Designing a nanobody against a DUF1905 domain-containing protein

The target is a DUF1905 domain-containing protein from the Terrabacteria group, and the sequence used may be a single domain of it. The site is a patch of strands and neighboring loops, rich in aromatic residues and prolines.

Target sequence: MAAGDVVRPGLGGEPVGLEFSGEVFEWRGPAPFYFVTVPQEESRLIKSVSSLLTYGWGVIPVRVRIGKTEWKTSLFPKDGLYLLPLKDKVREAESLGEGDTVMVRLEFP

Starting nanobody (VHH), 115 residues: QLQLVESGGGLVQAGGSMRLSCAASRNIDMLIMGWHRQAPGKQRELVAKIFLDDTDYADSVKGRFTISRDNTKNTVYLQMNSLKVEDTAVYYCAALGLLTGREYWGQGTQVTVSS

Predicted starting complex, target first:
């Protein structure tokens, strides 16, 4: 399966999904906060439907799967892209660190 | 639990400036902090937000309003310059947990811009 598969909305508002690979990085505050960047093509697609998906603030609710771990979170918009935050428990469960490449599956509610 | 308390609102003439403050009861460094406003008869709208070192603004206030924060005081500010009558609203400080989606809201402070 190619990284960055395009979201394909179905007739009648069927669920949409998106797969991509990305690199884990740290965006440092007073404590480390880890993210995966949603690539440009996928971010553009999400932005094109974001008014239907957002619950305000510009963030997008998602269900996420990485490896064996599935959870809910929100995408953060930054610099024309979206960032996927990684909970500590997810990073620990999947043995992820800064610089690792991961395959991500997103589903939009 | 997070409590947010706004201050600094009041009456100001058009063209004037005002700074709003929002004091948080605990550390806010890892939250998205924002200011929303609601004018009479209108929907509440996001005015400005800050997360880590990233800021963003509604088009209607770009170049006139500045959001900032002082992490040592757990306080967020909204500097409002070149105020217009259409900026009249109740302004709310708010926070959003990015990982949890949980929102926290202050009580609001009235800003009235007179011509």
């Amino acid at each position: 399966m190619a990284a960055g598969d395009v979201v394909r909305p179905g007739l009648g508002g069927e669920p949409v999904g998106l797969e991509f690979s990305g690199e884990v990085f740290e965006w440092r505050g007073p404590a480390p906060f880890y993210f995966v960047t949603v690539p440009q093509e996928e971010s553009r697609l999400i932005k094109s439907v974001s008014s239907l998906l957002t619950y305000g603030w510009g963030v997008i609710p998602v269900r996420v799967r990485i490896g064996k771990t599935e959870w809910k979170t929100s995408l953060f918009p930054k610099d024309g892209l979206y960032l996927l935050p990684l909970k500590d428990k997810v990073r620990e469960a999947e043995s992820l660190g800064e610089g690792d490449t991961v395959m991500v599956r997103l589903e939009f509610p | 639990q997070l409590q947010l308390v706004e201050s600094g609102g009041g009456l100001v003439q058009a063209g004037g400036s005002m700074r709003l403050s929002c004091a948080a009861s605990r550390n806010i460094d890892m939250l998205i902090m924002g200011w929303h406003r609601q004018a009479p008869g209108k929907q509440r709208e996001l005015v400005a937000k800050i997360f880590l070192d990233d800021t963003d603004y509604a088009d209607s206030v770009k170049g006139r309003f500045t959001i900032s924060r002082d992490n040592t005081k757990n306080t967020v500010y909204l500097q409002m310059n070149s105020l217009k009558v259409e900026d009249t609203a109740v302004y709310y400080c708010a926070a959003l947990g990015l990982l949890t989606g949980r929102e926290y809201w202050g009580q609001g402070t009235q800003v009235t811009v007179s011509s």

Numbering is sequential along each chain and follows no antibody scheme. All structures, and all judgments of whether a mutation raises, lowers or preserves binding, are computed rather than measured.

In the starting model, target W57 is surrounded by binder I32, H36, K49, A94, L96 and E103. Binder F51, in CDR2, lies against target W27, F33, F35 and F76, while CDR3 residues L98 and L99 cover the area around target P85. Each variant is made from and compared with the current lead, the best design so far, which at first is the starting nanobody.

Does K49D/G101R make the nanobody bind the target better?

Result: No, predicted binding is far worse. Binder K49, in CDR2, rests against target W57 and hydrogen-bonds to its backbone, while G101 in CDR3 only grazes target Y55. The variant has no reliable pose. A short, acidic aspartate probably cannot replace lysine's reach or its hydrogen bond, although the arginine may contribute too.

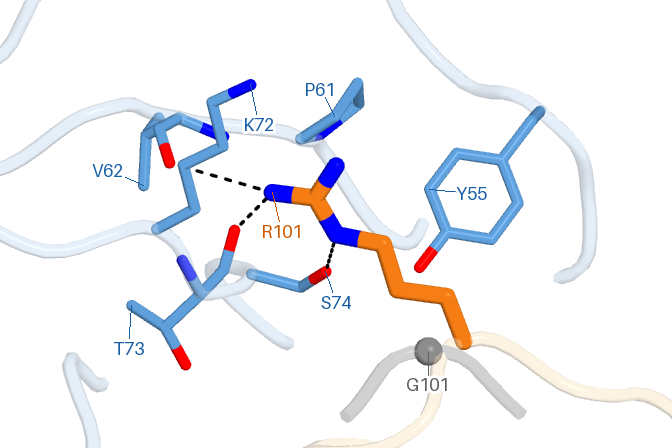
G101R near target Y55, K72, T73 and S74, with the old side chain in gray, the new one in orange and target residues in blue. Throughout, dashed lines are the polar contacts of just the one model drawn; only those that persist from model to model count as bonds in the text.

Does G34L represent an improvement in binding?

Result: No, it is a large predicted regression. Binder G34, in CDR1, makes only marginal contact with target W57, and with leucine there the complex cannot be modelled with confidence. The lack of a side chain may be what leaves room for the tryptophan and the binder residues around it.

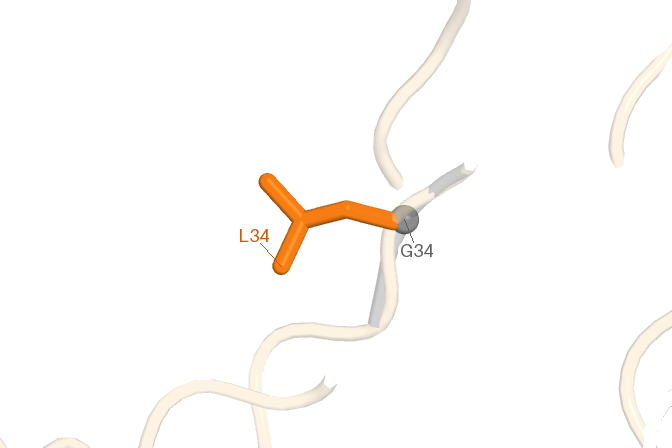
G34L, with the old binder laid onto the new pose and no target residue close enough to draw.

Does D29R/I32P hurt or help binding?

Result: It is predicted to hurt badly. In CDR1, D29 touches target P30 and I32 sits against target W57 and F76. No dependable arrangement emerges after the change. Proline restricts the backbone and could distort the support for these aromatics, but its effect cannot be separated from that of D29R.

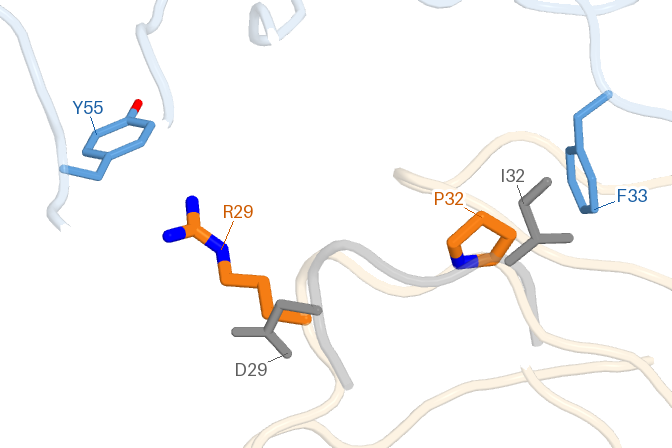
I32P and D29R with target F33 and Y55, the old binder laid onto the new pose.

What is the expected outcome of A94W/L99Q relative to the current lead?

Result: Binding is likely to be greatly impaired. In CDR3, A94 contacts target W57, and L99 lies against target F33, P85 and K87. The variant's placement is uncertain. It adds bulk beside W57 and makes a hydrophobic contact polar, and either could be costly.

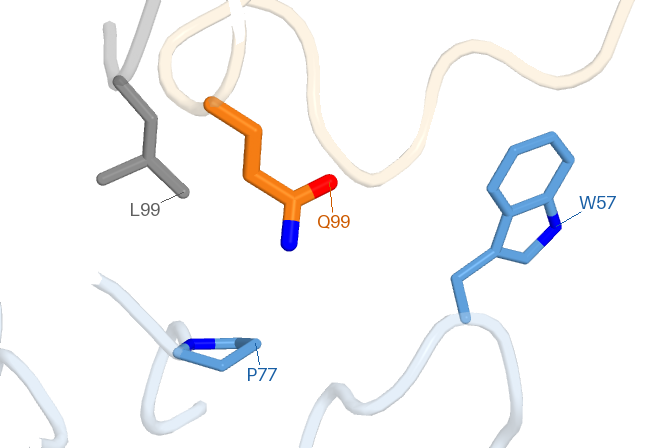
L99Q with target W57 and P77, the old binder laid onto the new pose.

Does F51Y weaken or strengthen the binder's grip?

Result: It weakens the modelled grip sharply. Binder F51 nestles among target W27, F33, F35 and F76, whereas the tyrosine variant finds no convincing fit. The only addition is a hydroxyl, which suggests that this aromatic cluster lacks either the room or a hydrogen-bond partner for it.

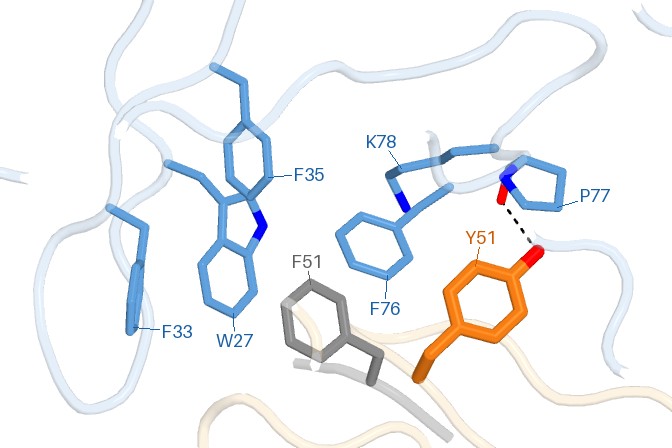
F51Y with target W27, F33, F35 and F76.

Does A94W alone make the nanobody bind better?

Result: No, computed binding falls steeply. The alanine's contact with target W57 gives way to an uncertain pose, so this mutation is damaging even without L99Q. A tryptophan at binder position 94 plausibly takes the space that the target's own tryptophan needs.

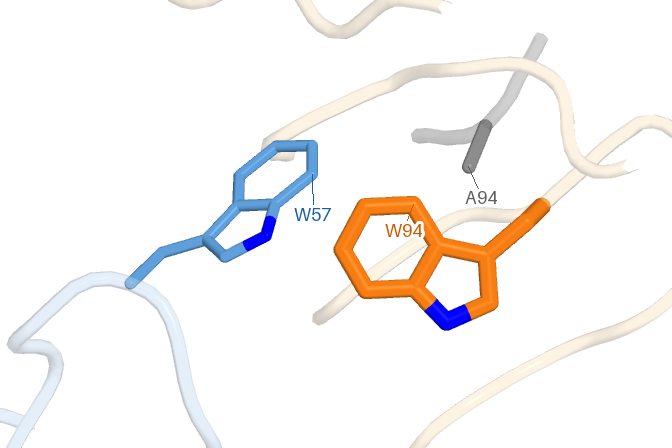
A94W with target W57.

Is D29L/L52I/D53H an improvement in binding?

Result: No, it is a predicted regression. Binder L29 keeps the contact with target P30, and I52 in CDR2 retains target W27 while adding F33. Binder L98 also gains a backbone hydrogen bond with target S74. However, D53's hydrogen bond to target W27 disappears, and H53 only brushes target R28 and G29. That loss may outweigh the gains, though no mutation is isolated here.

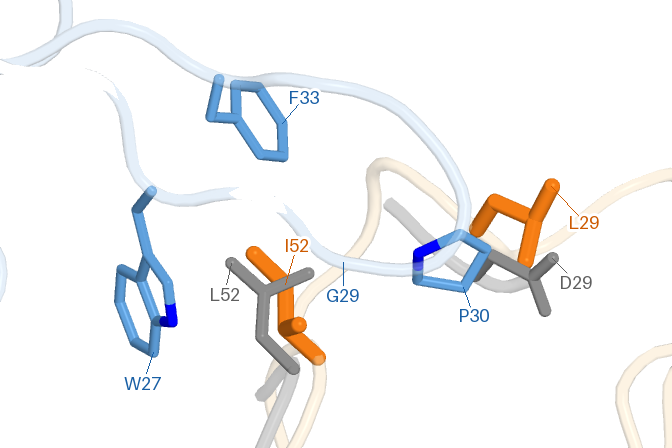
L52I and D29L with target W27, G29, P30 and F33.

Does D53Y/L96R help binding or hurt it?

Result: It hurts predicted binding severely. Binder position 53 again loses its hydrogen bond to target W27, and the tyrosine hardly reaches target R28. In CDR3, L96 lies against target Y55, W57 and V59; arginine keeps W57 and V59, loses Y55 and hydrogen-bonds to target S74. A charge in these hydrophobic surroundings may cost more than the new bond returns.

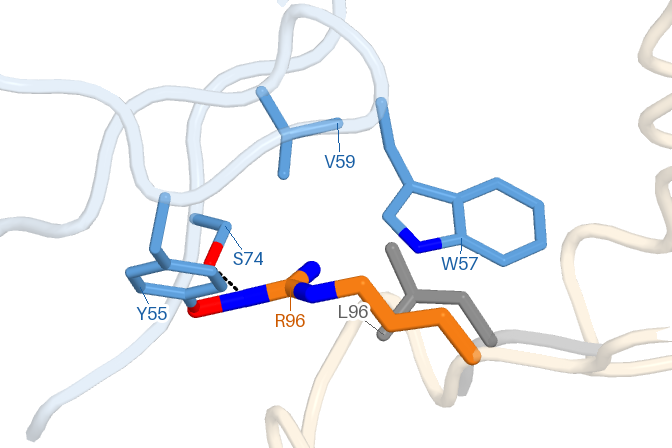
L96R with target Y55, W57, V59 and S74.

How is M30W/F51Y expected to compare with the current lead?

Result: Binding is likely to be much poorer. Binder M30, in CDR1, leans on target F33, part of the aromatic cluster that F51 also contacts. The variant yields no trustworthy pose. F51Y is already damaging alone, so the comparison shows only that M30W does not rescue it.

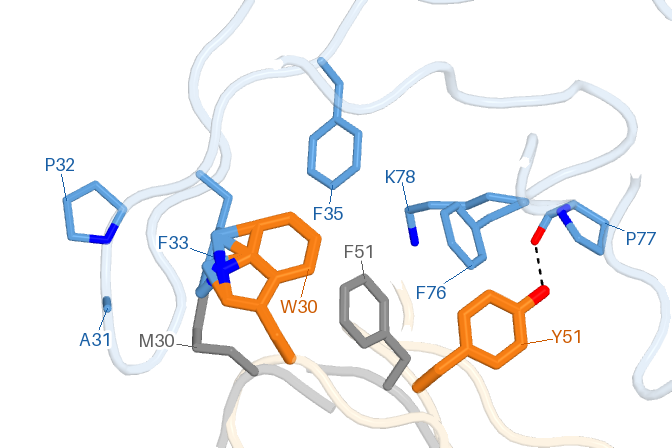
F51Y and M30W with target A31, P32, F33, F35 and F76.

Does I32L/A94V/L96V tighten or loosen the grip?

Result: It loosens the predicted grip. Binder L32 still meets target W57 and F76, V94 still meets W57, and V96 keeps W57 while trading target Y55 and V59 for F76. In CDR2, binder F51 loses target W27 and F33, L52 gains target F35 and K78, and D53 exchanges its W27 hydrogen bond for a salt bridge with K78. Even conservative changes around W57 seem able to shift how the rest of the binder sits.

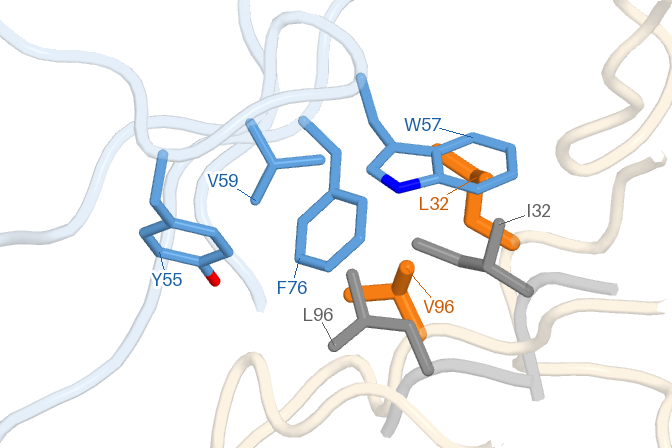
L96V and I32L with target Y55, W57, V59 and F76.

Does M30R make the nanobody bind better?

Result: Yes, predicted binding goes up, and this variant becomes the current lead. Arginine keeps methionine's contact with target F33, adds target A31 and hydrogen-bonds to the backbone of target P32. Elsewhere, binder L52 and N71 pick up target P30, while binder D54 loses target F76. Arginine appears to suit this loop because its long stem preserves the packing while its tip donates a hydrogen bond.

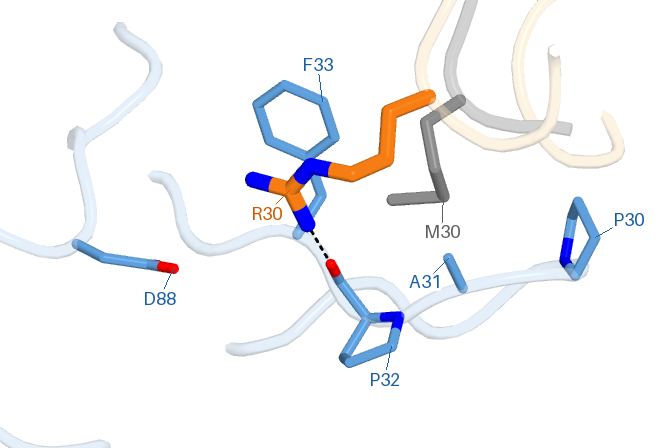
M30R with target P30, A31, P32, F33 and D88.

Does adding I32Y improve on the current lead?

Result: No, the model indicates a major regression. Binder I32 fits against target W57 and F76, but with tyrosine no binding mode is well defined. The larger, rigid side chain probably crowds those rings.

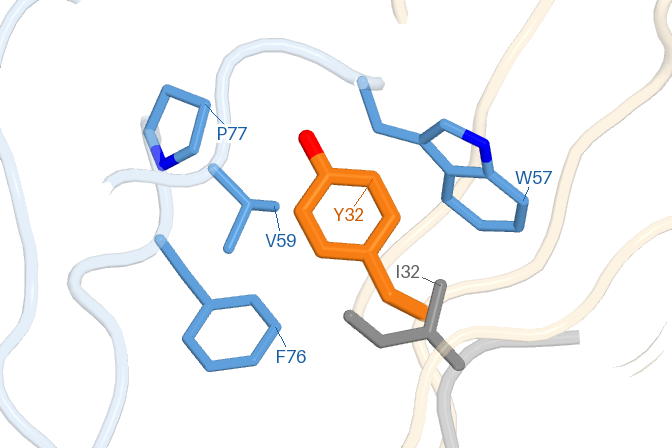
I32Y with target W57, V59, F76 and P77.

Does L31I/D54I/L99F hurt or help binding?

Result: It is predicted to help, and all three mutations join M30R in the current lead. Binder position 31, in CDR1, has no steady target contact before or after. In CDR2, I54 gives up aspartate's salt bridge with target K78 but lies against that lysine, keeps target W27 and adds F35 and F76. Binder F99 retains target F33, P85 and K87 and extends to W71, T73 and L86.

Binder K49 also gains contacts, including target V59 and F76, while binder D29 and N71 lose target P30 and F51 loses target W27. Broader hydrophobic coverage is a plausible explanation for the gain, but no single mutation can take the credit.

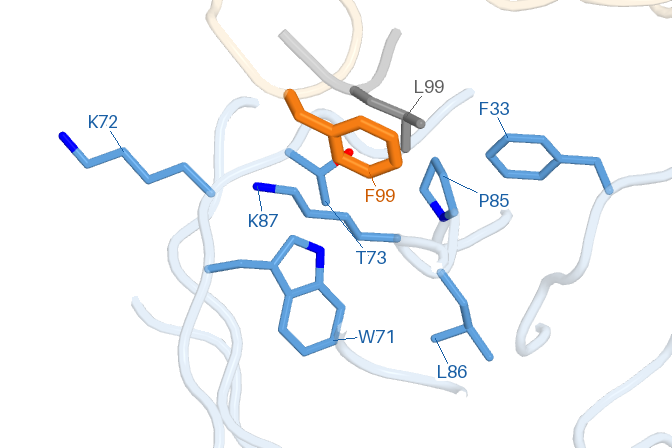
L99F with target F33, W71, T73, P85, L86 and K87.

What binding outcome is expected from L52F/D53H/L98T?

Result: Binding is likely to be heavily impaired. Binder F52 keeps target F33 but loses leucine's contacts with W27 and F35. Binder H53 keeps target P30 but loses W27, hydrogen bond included. Binder T98 gives up target F33 and P85, and its backbone hydrogen bond moves from target T73 to S74.

Binder R30 also loses its P32 hydrogen bond, its F33 contact and a salt bridge with target D88. New contacts from binder I32, I54 and T55 to target V59, L83 and K78, respectively, apparently cannot offset so wide a disturbance.

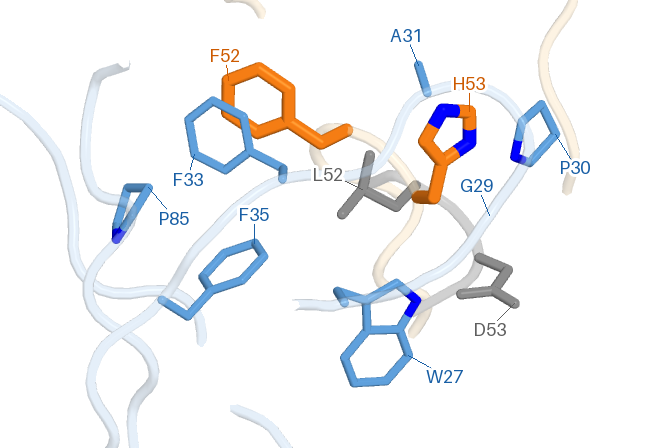
L52F and D53H with target W27, P30, F33 and F35.

Does D29Y/F51L weaken or strengthen the grip?

Result: It strengthens the computed grip, and both mutations enter the current lead. Where binder D29 only skims target A31, tyrosine lies against P30 and A31 and hydrogen-bonds to the A31 backbone. Binder L51 keeps target F35 and F76 but gives up F33. The new loop contacts may drive the gain, though the mutations are not tested separately. Unlike tyrosine, leucine adds neither length nor polarity at position 51, which may be why it is accommodated.

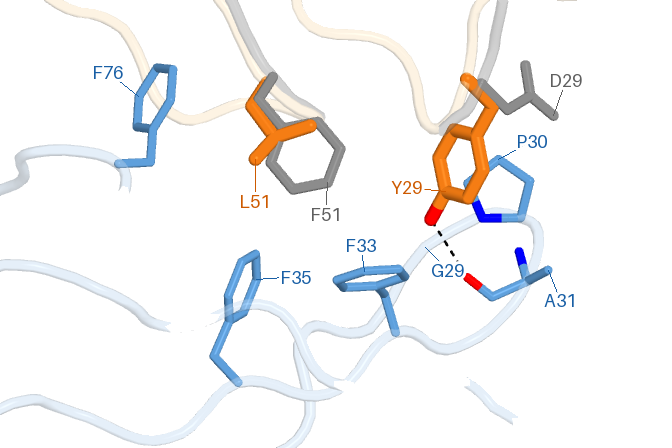
F51L and D29Y with target P30, A31, F33, F35 and F76.

Does I54T make the nanobody bind better?

Result: No, it is predicted to bind worse. Binder I54 reaches target W27, F35, F76 and K78, while threonine retains only F76 and K78. This isolated change suggests that a larger, nonpolar side chain is needed to span the aromatic patch.

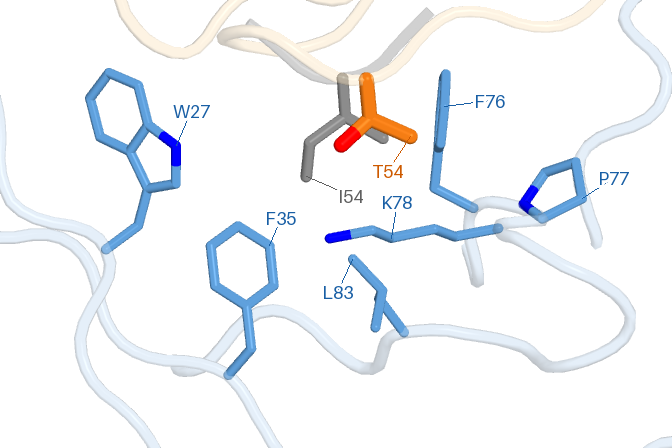
I54T with target W27, F35, F76 and K78.

Does K49T/I54V/A95F represent an improvement?

Result: No, it is a large computed regression. Binder T49 keeps only target F76, losing lysine's hydrogen bond to the W57 backbone and its contacts with W57, V59 and P77. Binder V54, like threonine, loses target W27 and F35, which points to the importance of size there. Position 95, in CDR3, scarcely meets target W57 as either alanine or phenylalanine. Shortening positions 49 and 54 is the likeliest cause, but A95F could also disturb the binder itself.

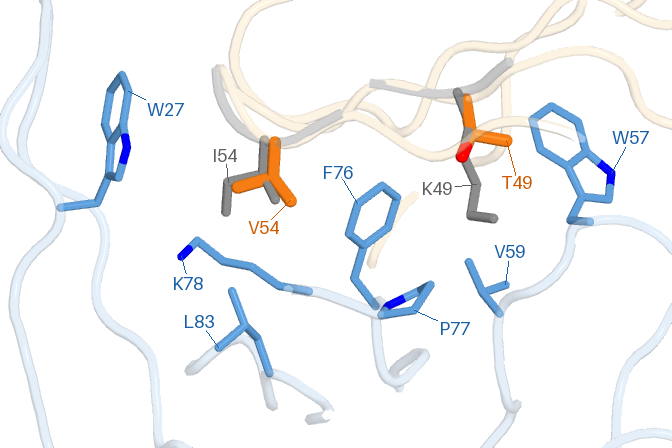
I54V and K49T with target W27, W57, V59, F76, P77 and K78.

The best design overall is D29Y/M30R/L31I/F51L/D54I/L99F. It is predicted to bind far better than the starting nanobody, and its interface is modelled with confidence.

Final sequence: QLQLVESGGGLVQAGGSMRLSCAASRNIYRIIMGWHRQAPGKQRELVAKILLDITDYADSVKGRFTISRDNTKNTVYLQMNSLKVEDTAVYYCAALGLFTGREYWGQGTQVTVSS

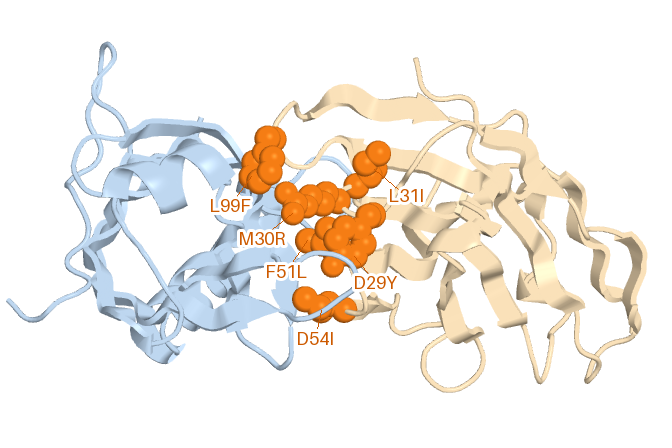
The whole final complex, with the target in pale blue, the binder in pale orange and the side chains that differ from the start as orange spheres.

The predictions favor a binder that leaves room for target W57 and surrounds it with I32, H36, L46, A94 and L96, while K49 and E103 supply hydrogen bonds. Binder positions 34 and 94 do best small, 32 and 96 aliphatic, and 49 as a long lysine.

Across target W27, F33, F35 and F76, they favor hydrophobic side chains, as in binder L51, L52 and I54, with D53 retained beside W27. Around target P85, the favored pairing is binder L98 with an aromatic F99. At the target's P30 to P32 loop, side chains that both pack and hydrogen-bond to backbone fare well, as binder Y29 and R30 do, with R30 also reaching target D88. Among the adopted residues, R30 and I54 have support from single mutations, while the others are supported only in combination.

The predictions argue most directly against bulk at binder positions 34 and 94, tyrosine at 32 or 51, and a smaller residue at 54. Less directly, they disfavor shortening K49, replacing D53, and placing polar or charged side chains at 96 or 98.